The target is a carboxymuconolactone decarboxylase-like domain-containing protein from Alphaproteobacteria. The site spans several helices and their adjoining loops, and the binder is a nanobody, numbered sequentially rather than by an antibody scheme. All structures and binding effects here are computed, not measured in a laboratory.

Target sequence: MKSSQYDKGIKKRKKVLGIKYVNKTIKNKNIFNEDFQNYIIINCWDKVWNNKFLSDKQKSFNTLCILAATNKWEEFKLHLEGALNNNCNLNELKELFLQISLYCGVPTGNECFKHSLSFFKEKKINIYKEMKES

Starting nanobody: QVQLQESGGGLVEAGGSLRLSCLGSGLISRVRVYGWFRQAPGKEREFVASIKRFSGDTNYADSVKGRFTISRDNAKNTVYLQMSSLKPEDTAVYYCAGLTANGRMVWGQGTQVTVSS

Backbone model:
């Protein structure tokens, strides 16, 4: 059953992760995974991501830290795009990764930089233009 | 500051096609959403299309859906509006716009599109 919570969750998921990605997850729904997908949409994207005291930007920073600390690098790359959509910038991400390196160790920090640079290259993001001071 | 410069406007026959370009320069890292607006003589400026810089998500005014396509070339920092099946009511000055992360709109100077019958 599609509820008001489901519709709110889908809307938030699209805002954060992009319409193209979310439509793909909907297209790929099937009898085996649909309960899990509905659970994610309602509990993650509506109940948590629509909470008002932490901004979407802060939620993205938090999510990246958790994913890095737990070595979930495919989800990290997905949420890296989400962070950019939530107005995180490359200078802020650099500082976040330095903090991750401090508390999770240099190897984890190395992975943050490696996966992010790969993502920026894939998306044709010019890091020198993006990190230019205002 | 962010600067936006439109080009590609002109005169075209009804049913024809035209591609507008918008080149961004300066502190372009601040822009999160690019868009096209238009203003016909004696009318208010109206939304045409938008594209989110990173996700590539697009949005269109109902009056142009299926006829206009917004796109962006990240390497060239250029936003395009491909217009096809043009109608005389599409005649207007077309403005490129950028929405920055702090909510501020930046506007180009506009380019004239005239669709003849």
């Amino acid at each position: 059953m599609k509820s008001s919570q489901y519709d709110k969750g889908i809307k938030k998921r699209k805002k954060v992760l992009g319409i193209k990605y979310v439509n793909k997850t909907i297209k790929n729904k099937n009898i085996f995974n649909e309960d899990f997908q509905n659970y994610i949409i309602i509990n993650c994207w509506d109940k948590v991501w629509n909470n008002k005291f932490l901004s979407d930007k802060q939620k993205s920073f938090n999510t990246l830290c958790i994913l890095a600390a737990t070595n979930k690098w495919e989800e990290f790359k997905l949420h890296l795009e989400g962070a950019l959509n939530n107005n995180c910038n490359l200078n802020e991400l650099k500082e976040l990764f330095l903090q991750i390196s401090l508390y999770c160790g240099v190897p984890t920090g190395n992975e943050c930089f490696k996966h992010s640079l790969s993502f920026f290259k894939e998306k044709k993001i010019n890091i020198y233009k993006e990190m230019k001071e205002s | 500051q962010v600067q936006l410069q439109e080009s590609g406007g002109g005169l075209v026959e009804a049913g024809g096609s035209l591609r507008l370009s918008c080149l961004g320069s300066g502190l372009i890292s601040r822009v999160r959403v690019y868009g096209w607006f238009r203003q016909a003589p004696g009318k208010e400026r109206e939304f045409v299309a938008s594209i989110k810089r990173f996700s590539g998500d697009t949005n269109y005014a109902d009056s142009v859906k299926g006829r206009f396509t917004i796109s962006r070339d990240n390497a060239k920092n250029t936003v395009y509006l491909q217009m096809s099946s043009l109608k005389p009511e599409d005649t207007a000055v077309y403005y490129c716009a950028g929405l920055t992360a702090n909510g501020r709109m930046v506007w180009g100077q506009g380019t004239q599109v005239t669709v003849s019958s």

Initially, the nanobody's CDR1 loop meets target N87, C88, E130 and S134. CDR2 reaches target G18, I19, L84, N85, I125 and E130, while CDR3 touches N87. Each step makes substitutions in the current lead and is compared with it.

Problem: Is S29D/D57F/A101N predicted to be neutral for binding?

Solution: No, it is highly detrimental. In the lead, binder S29 rests against target E130, A101 against N87, and D57 against G18 and I19, hydrogen-bonding to the I19 backbone. The variant has no reliable pose. Charge repulsion at 29 or the lost bond at 57 could be responsible.

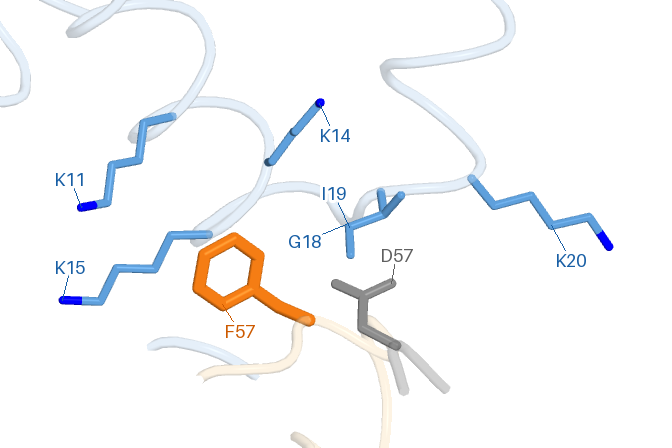
D57F near target G18 and I19, with the old side chain gray, the new one orange and target residues blue. Each close-up shows one of several predicted models, with close polar atoms joined by dashes; the text goes by what most predictions agree on, which may be fewer bonds.

Problem: Does S29K/D57S weaken or strengthen the predicted grip?

Solution: It weakens it greatly, and no convincing complex emerges. Lysine might seem a good partner for target E130, but serine at 57 gives up aspartate's charge and reach toward I19. Their effects cannot be separated.

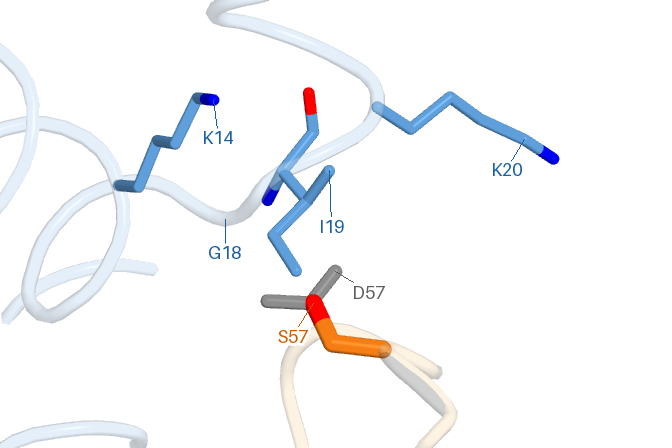
D57S laid onto the earlier pose, near target G18 and I19.

Problem: Predicted gain, loss or no change from K52R?

Solution: Essentially no change. In CDR2, binder K52 only grazes target K15, whereas arginine bonds to the K15 backbone and lies against N85. The extra contacts bring no clear benefit, and the lead stays.

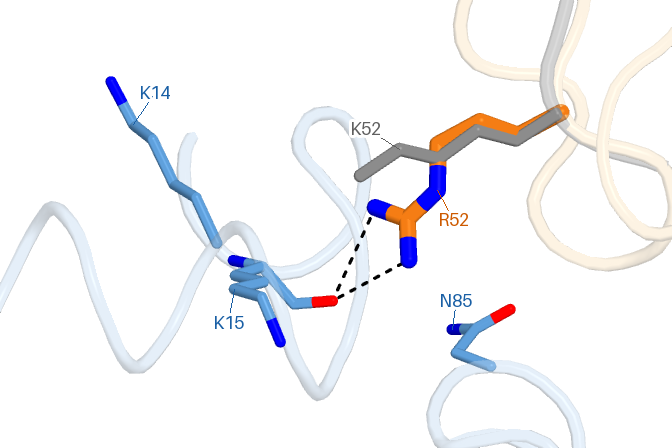
K52R beside target K15 and N85.

Problem: Is L27Y/D57E expected to engage the target more strongly?

Solution: No, far less strongly, and its placement is uncertain. Tyrosine enlarges a CDR1 side chain that touched target S134. Glutamate keeps the charge at 57 but adds a carbon, which may misalign the bond to I19.

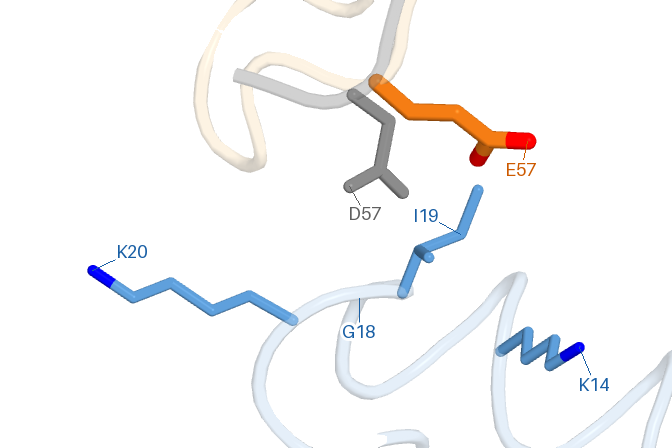
D57E near target G18, I19 and K20.

Problem: Can I order R30D/R32Y without expecting to lose binding?

Solution: No, predicted binding drops sharply, leaving no trustworthy pose. Binder R30 only brushes target S134, but R32 lies against N87 and bonds to the C88 backbone. Tyrosine may be unable to copy that arrangement, though the charge reversal at 30 could also hurt.

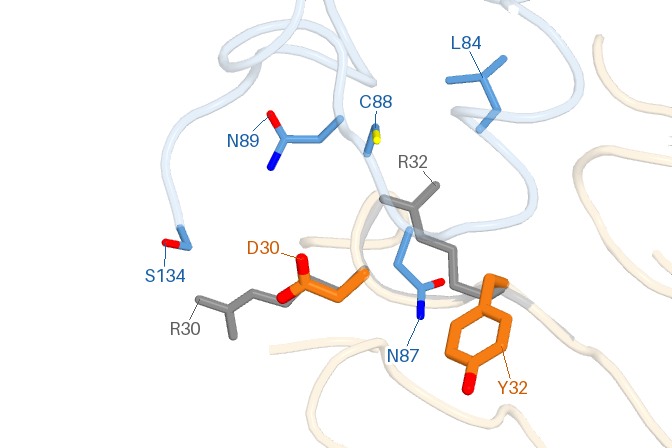
R30D/R32Y laid onto the earlier pose, near target N87, C88 and S134.

Problem: Is R32K/F54V/D57L neutral in the predictions?

Solution: No, it is very damaging, and the binder finds no settled position. Lysine keeps the charge at 32 with fewer hydrogen-bond donors. Valine shrinks the side chain covering target L84 and I125, and leucine's side chain cannot bond to I19. Any of these could contribute.

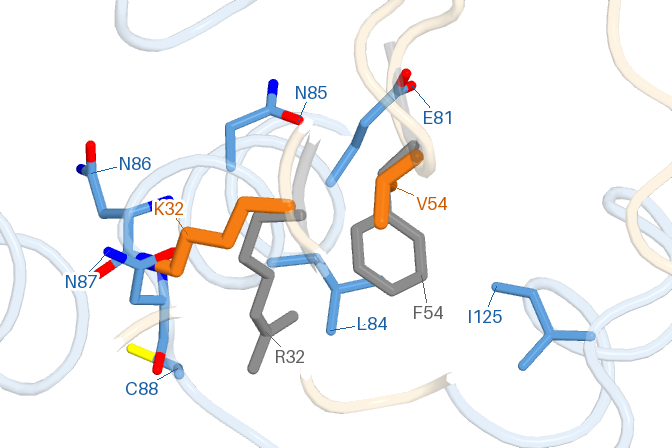
R32K/F54V laid onto the earlier pose, near target L84, N87 and I125.

Problem: Does R32N loosen or tighten the modelled grip?

Solution: It loosens it drastically. This substitution alone leaves no dependable pose. Asparagine is polar but short and uncharged, suggesting that reaching the backbone of target C88 takes arginine's length and guanidinium group.

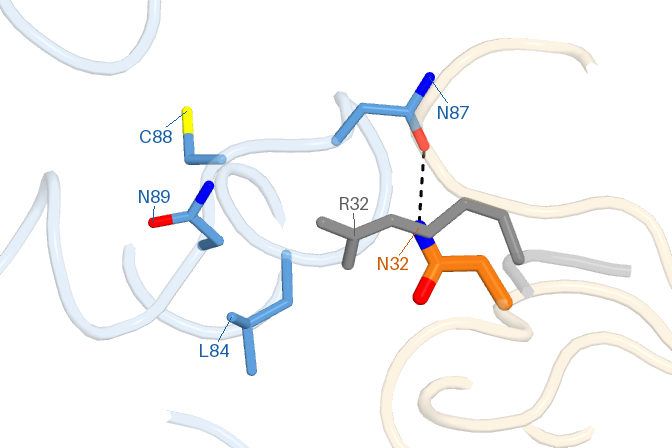
R32N near target N87 and C88.

Problem: Computed gain, loss or no change from I28T?

Solution: A large gain, making this the current lead. Binder I28 hardly meets target K129, while T28 bonds to E133 through its backbone. Its neighbours join in: G26 makes a backbone bond to K129, S29 makes one to E133, and L27 moves from S134 to E133. Framework N74 loses a bond to the target K123 backbone. The smaller, polar threonine probably lets CDR1 settle along this helix.

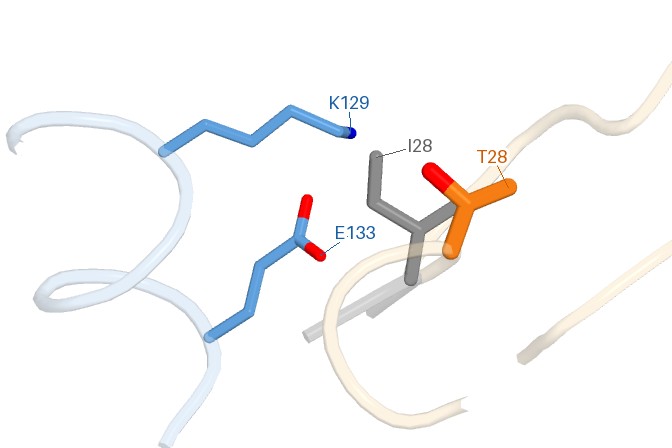
I28T beside target K129 and E133.

Problem: Will R30H/K52Q give stronger predicted engagement?

Solution: No, much weaker, with no credible pose. Binder R30 now bonds to the backbone of target E133, which the shorter histidine may not reach. Glutamine removes a charge at 52, where contact with K15 is slight. Neither substitution is tested alone.

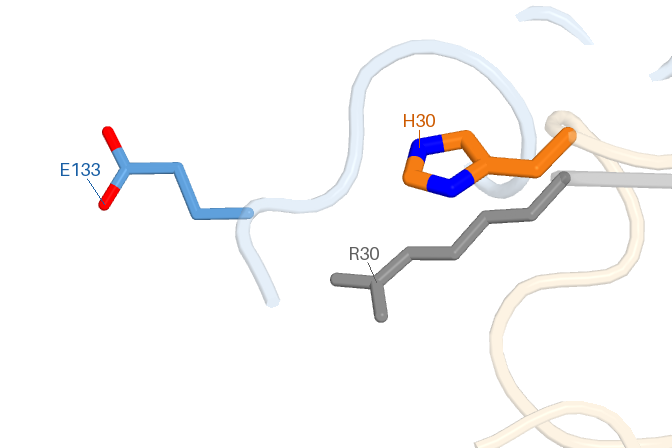
R30H near target E133.

Problem: Can I order S29A/V33T and expect to keep binding?

Solution: Yes, binding is predicted to improve, and both substitutions enter the lead. Binder A29 gives up serine's side-chain bond to target E133, keeps the backbone bond, and nestles against K129 as well as E130 and E133. T33, like the valine before it, makes no lasting contact, and N74 loses a bond to the target K124 backbone. A snug methyl group may suit 29, but T33 could help indirectly.

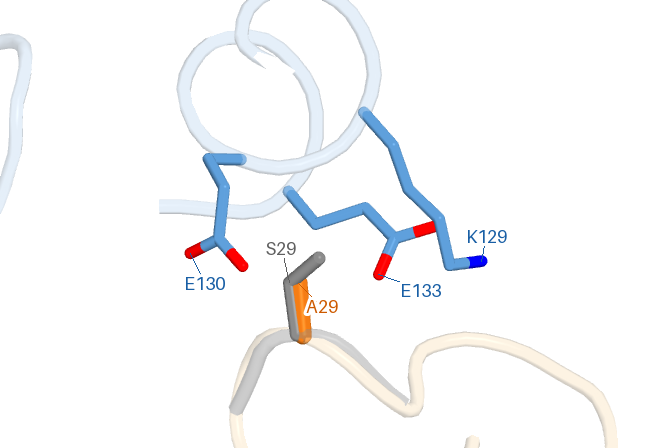
S29A beside target K129, E130 and E133.

Problem: Is K52R/G56E/L99K computed to be a neutral change?

Solution: No, it is beneficial, and all three are carried forward. Binder R52 bonds to the backbones of target K15 and N85 and rests on N85, while S55 regains a backbone bond to N85. Position 56 in CDR2 and position 99 in CDR3 make no sustained contact before or after. Since K52R alone was neutral in an earlier lead, the gain cannot be assigned to it.

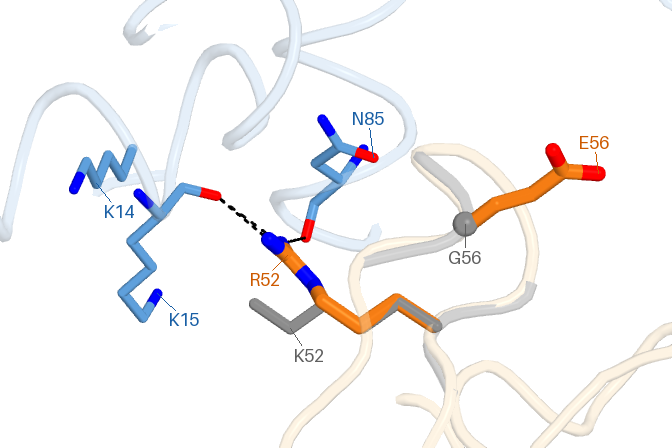
K52R/G56E near target K14, K15 and N85.

Problem: Does D57H weaken or strengthen the predicted hold?

Solution: It weakens it severely. Histidine still touches target I19 but loses the backbone bond and the G18 contact. Binder R52 and S55 also lose their bonds to N85, and new contacts from R32, R52 and F54 do not compensate. Aspartate appears to anchor CDR2, perhaps helped by the target's nearby lysines.

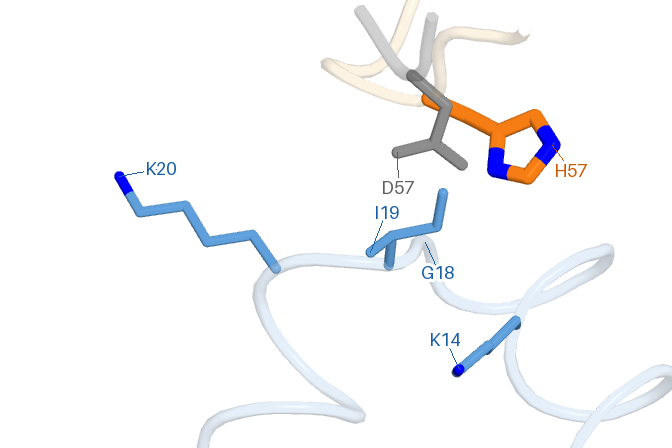
D57H near target G18, I19 and K20.

Problem: Modelled gain, loss or no change from G26N/R32G?

Solution: A large loss. In this lead, binder R32 bonds to target N87 and the backbones of L84 and C88, whereas glycine scarcely reaches N87. N26 loses the bond to K129, and L27, A29 and R30 each shed a contact with that helix, although N74 regains its bond to K123. Both CDR1 footholds suffer, so the blame may be shared.

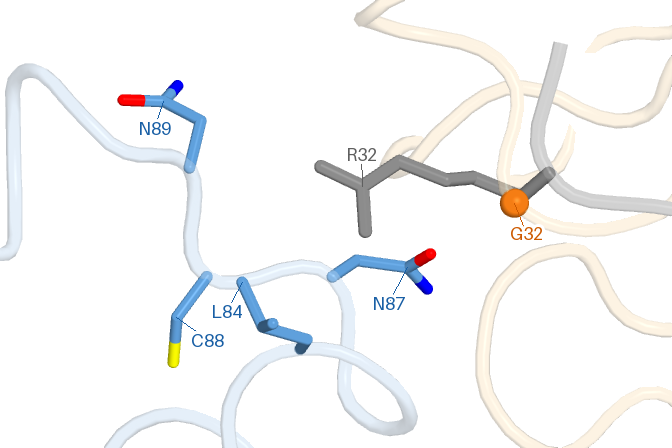
R32G near target L84, N87 and C88.

Problem: Should A29Y/R52S/T58L engage the target more strongly in the model?

Solution: No, far less strongly, with no well-defined pose. Tyrosine may crowd target K129, E130 and E133 where alanine fits, and serine is probably too short to bridge K15 and N85. Binder T58 only skims I19, so leucine's role is unclear.

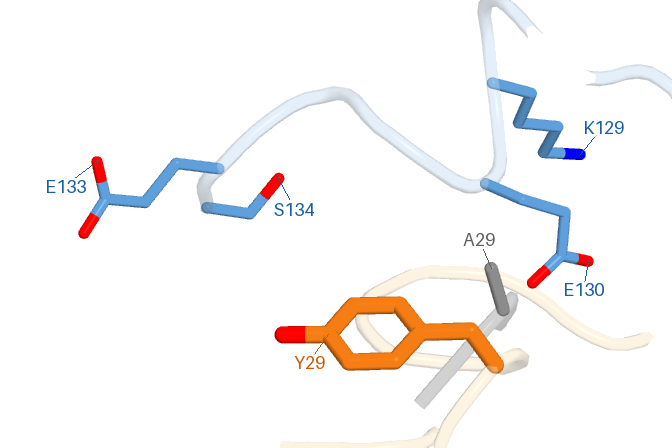
A29Y near target K129, E130 and E133.

Problem: Can I order L27Y/D57F/A101Q without a predicted loss of binding?

Solution: No, binding likely falls steeply, and the pose is unresolved. Larger side chains replace binder L27 against target E133 and A101 against N87. Phenylalanine also cannot make aspartate's bond to I19, in keeping with the other losses involving 57.

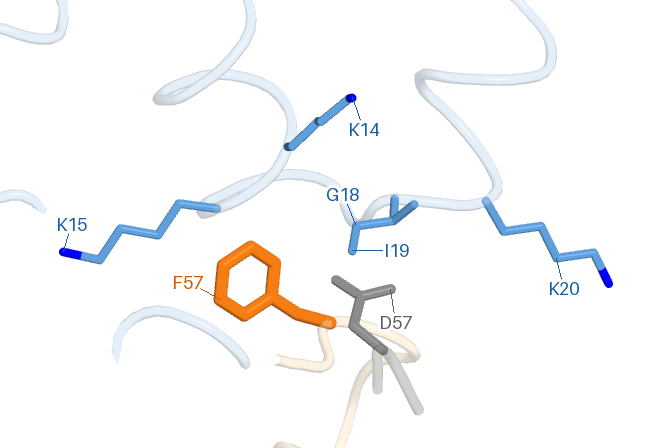
D57F near target G18, I19 and K20.

The best design carries I28T/S29A/V33T/K52R/G56E/L99K. It is predicted to bind far better than the start, with a confidently modelled interface.

Final nanobody: QVQLQESGGGLVEAGGSLRLSCLGSGLTARVRTYGWFRQAPGKEREFVASIRRFSEDTNYADSVKGRFTISRDNAKNTVYLQMSSLKPEDTAVYYCAGKTANGRMVWGQGTQVTVSS

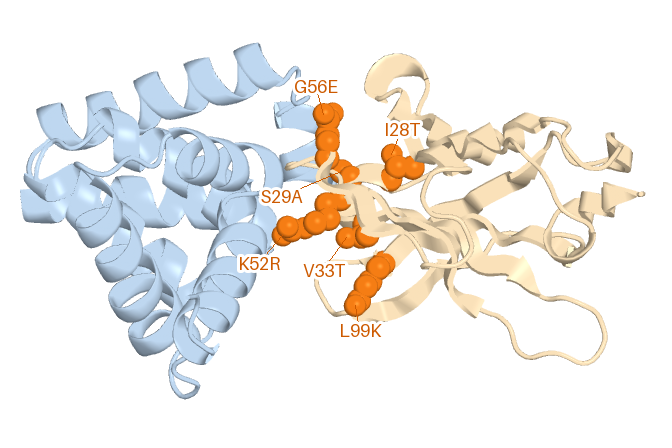
The final complex, with the target pale blue, the binder pale orange and the changed side chains as orange spheres.

The predictions favor a binder rich in hydrogen bonds involving backbone atoms. They favor arginine at binder position 32, reaching target L84, N87 and C88, and aspartate at 57, against G18 and I19. Each loses heavily when replaced alone. Along target K129, E130 and E133, they favor a close-lying CDR1, with threonine at 28 as the clearest improvement and, less certainly, alanine at 29.

The favored design also has binder R30 bonding to E133, R52 bridging K15 and N85, R53 in a salt bridge with E130, F54 covering hydrophobic L84 and I125, and A101 against N87, though their individual value is unproven. The predictions argue against replacing R32 or D57, and even like-charged substitutes appear only in losing combinations. More tentatively, they discourage bulky or charged side chains at 29.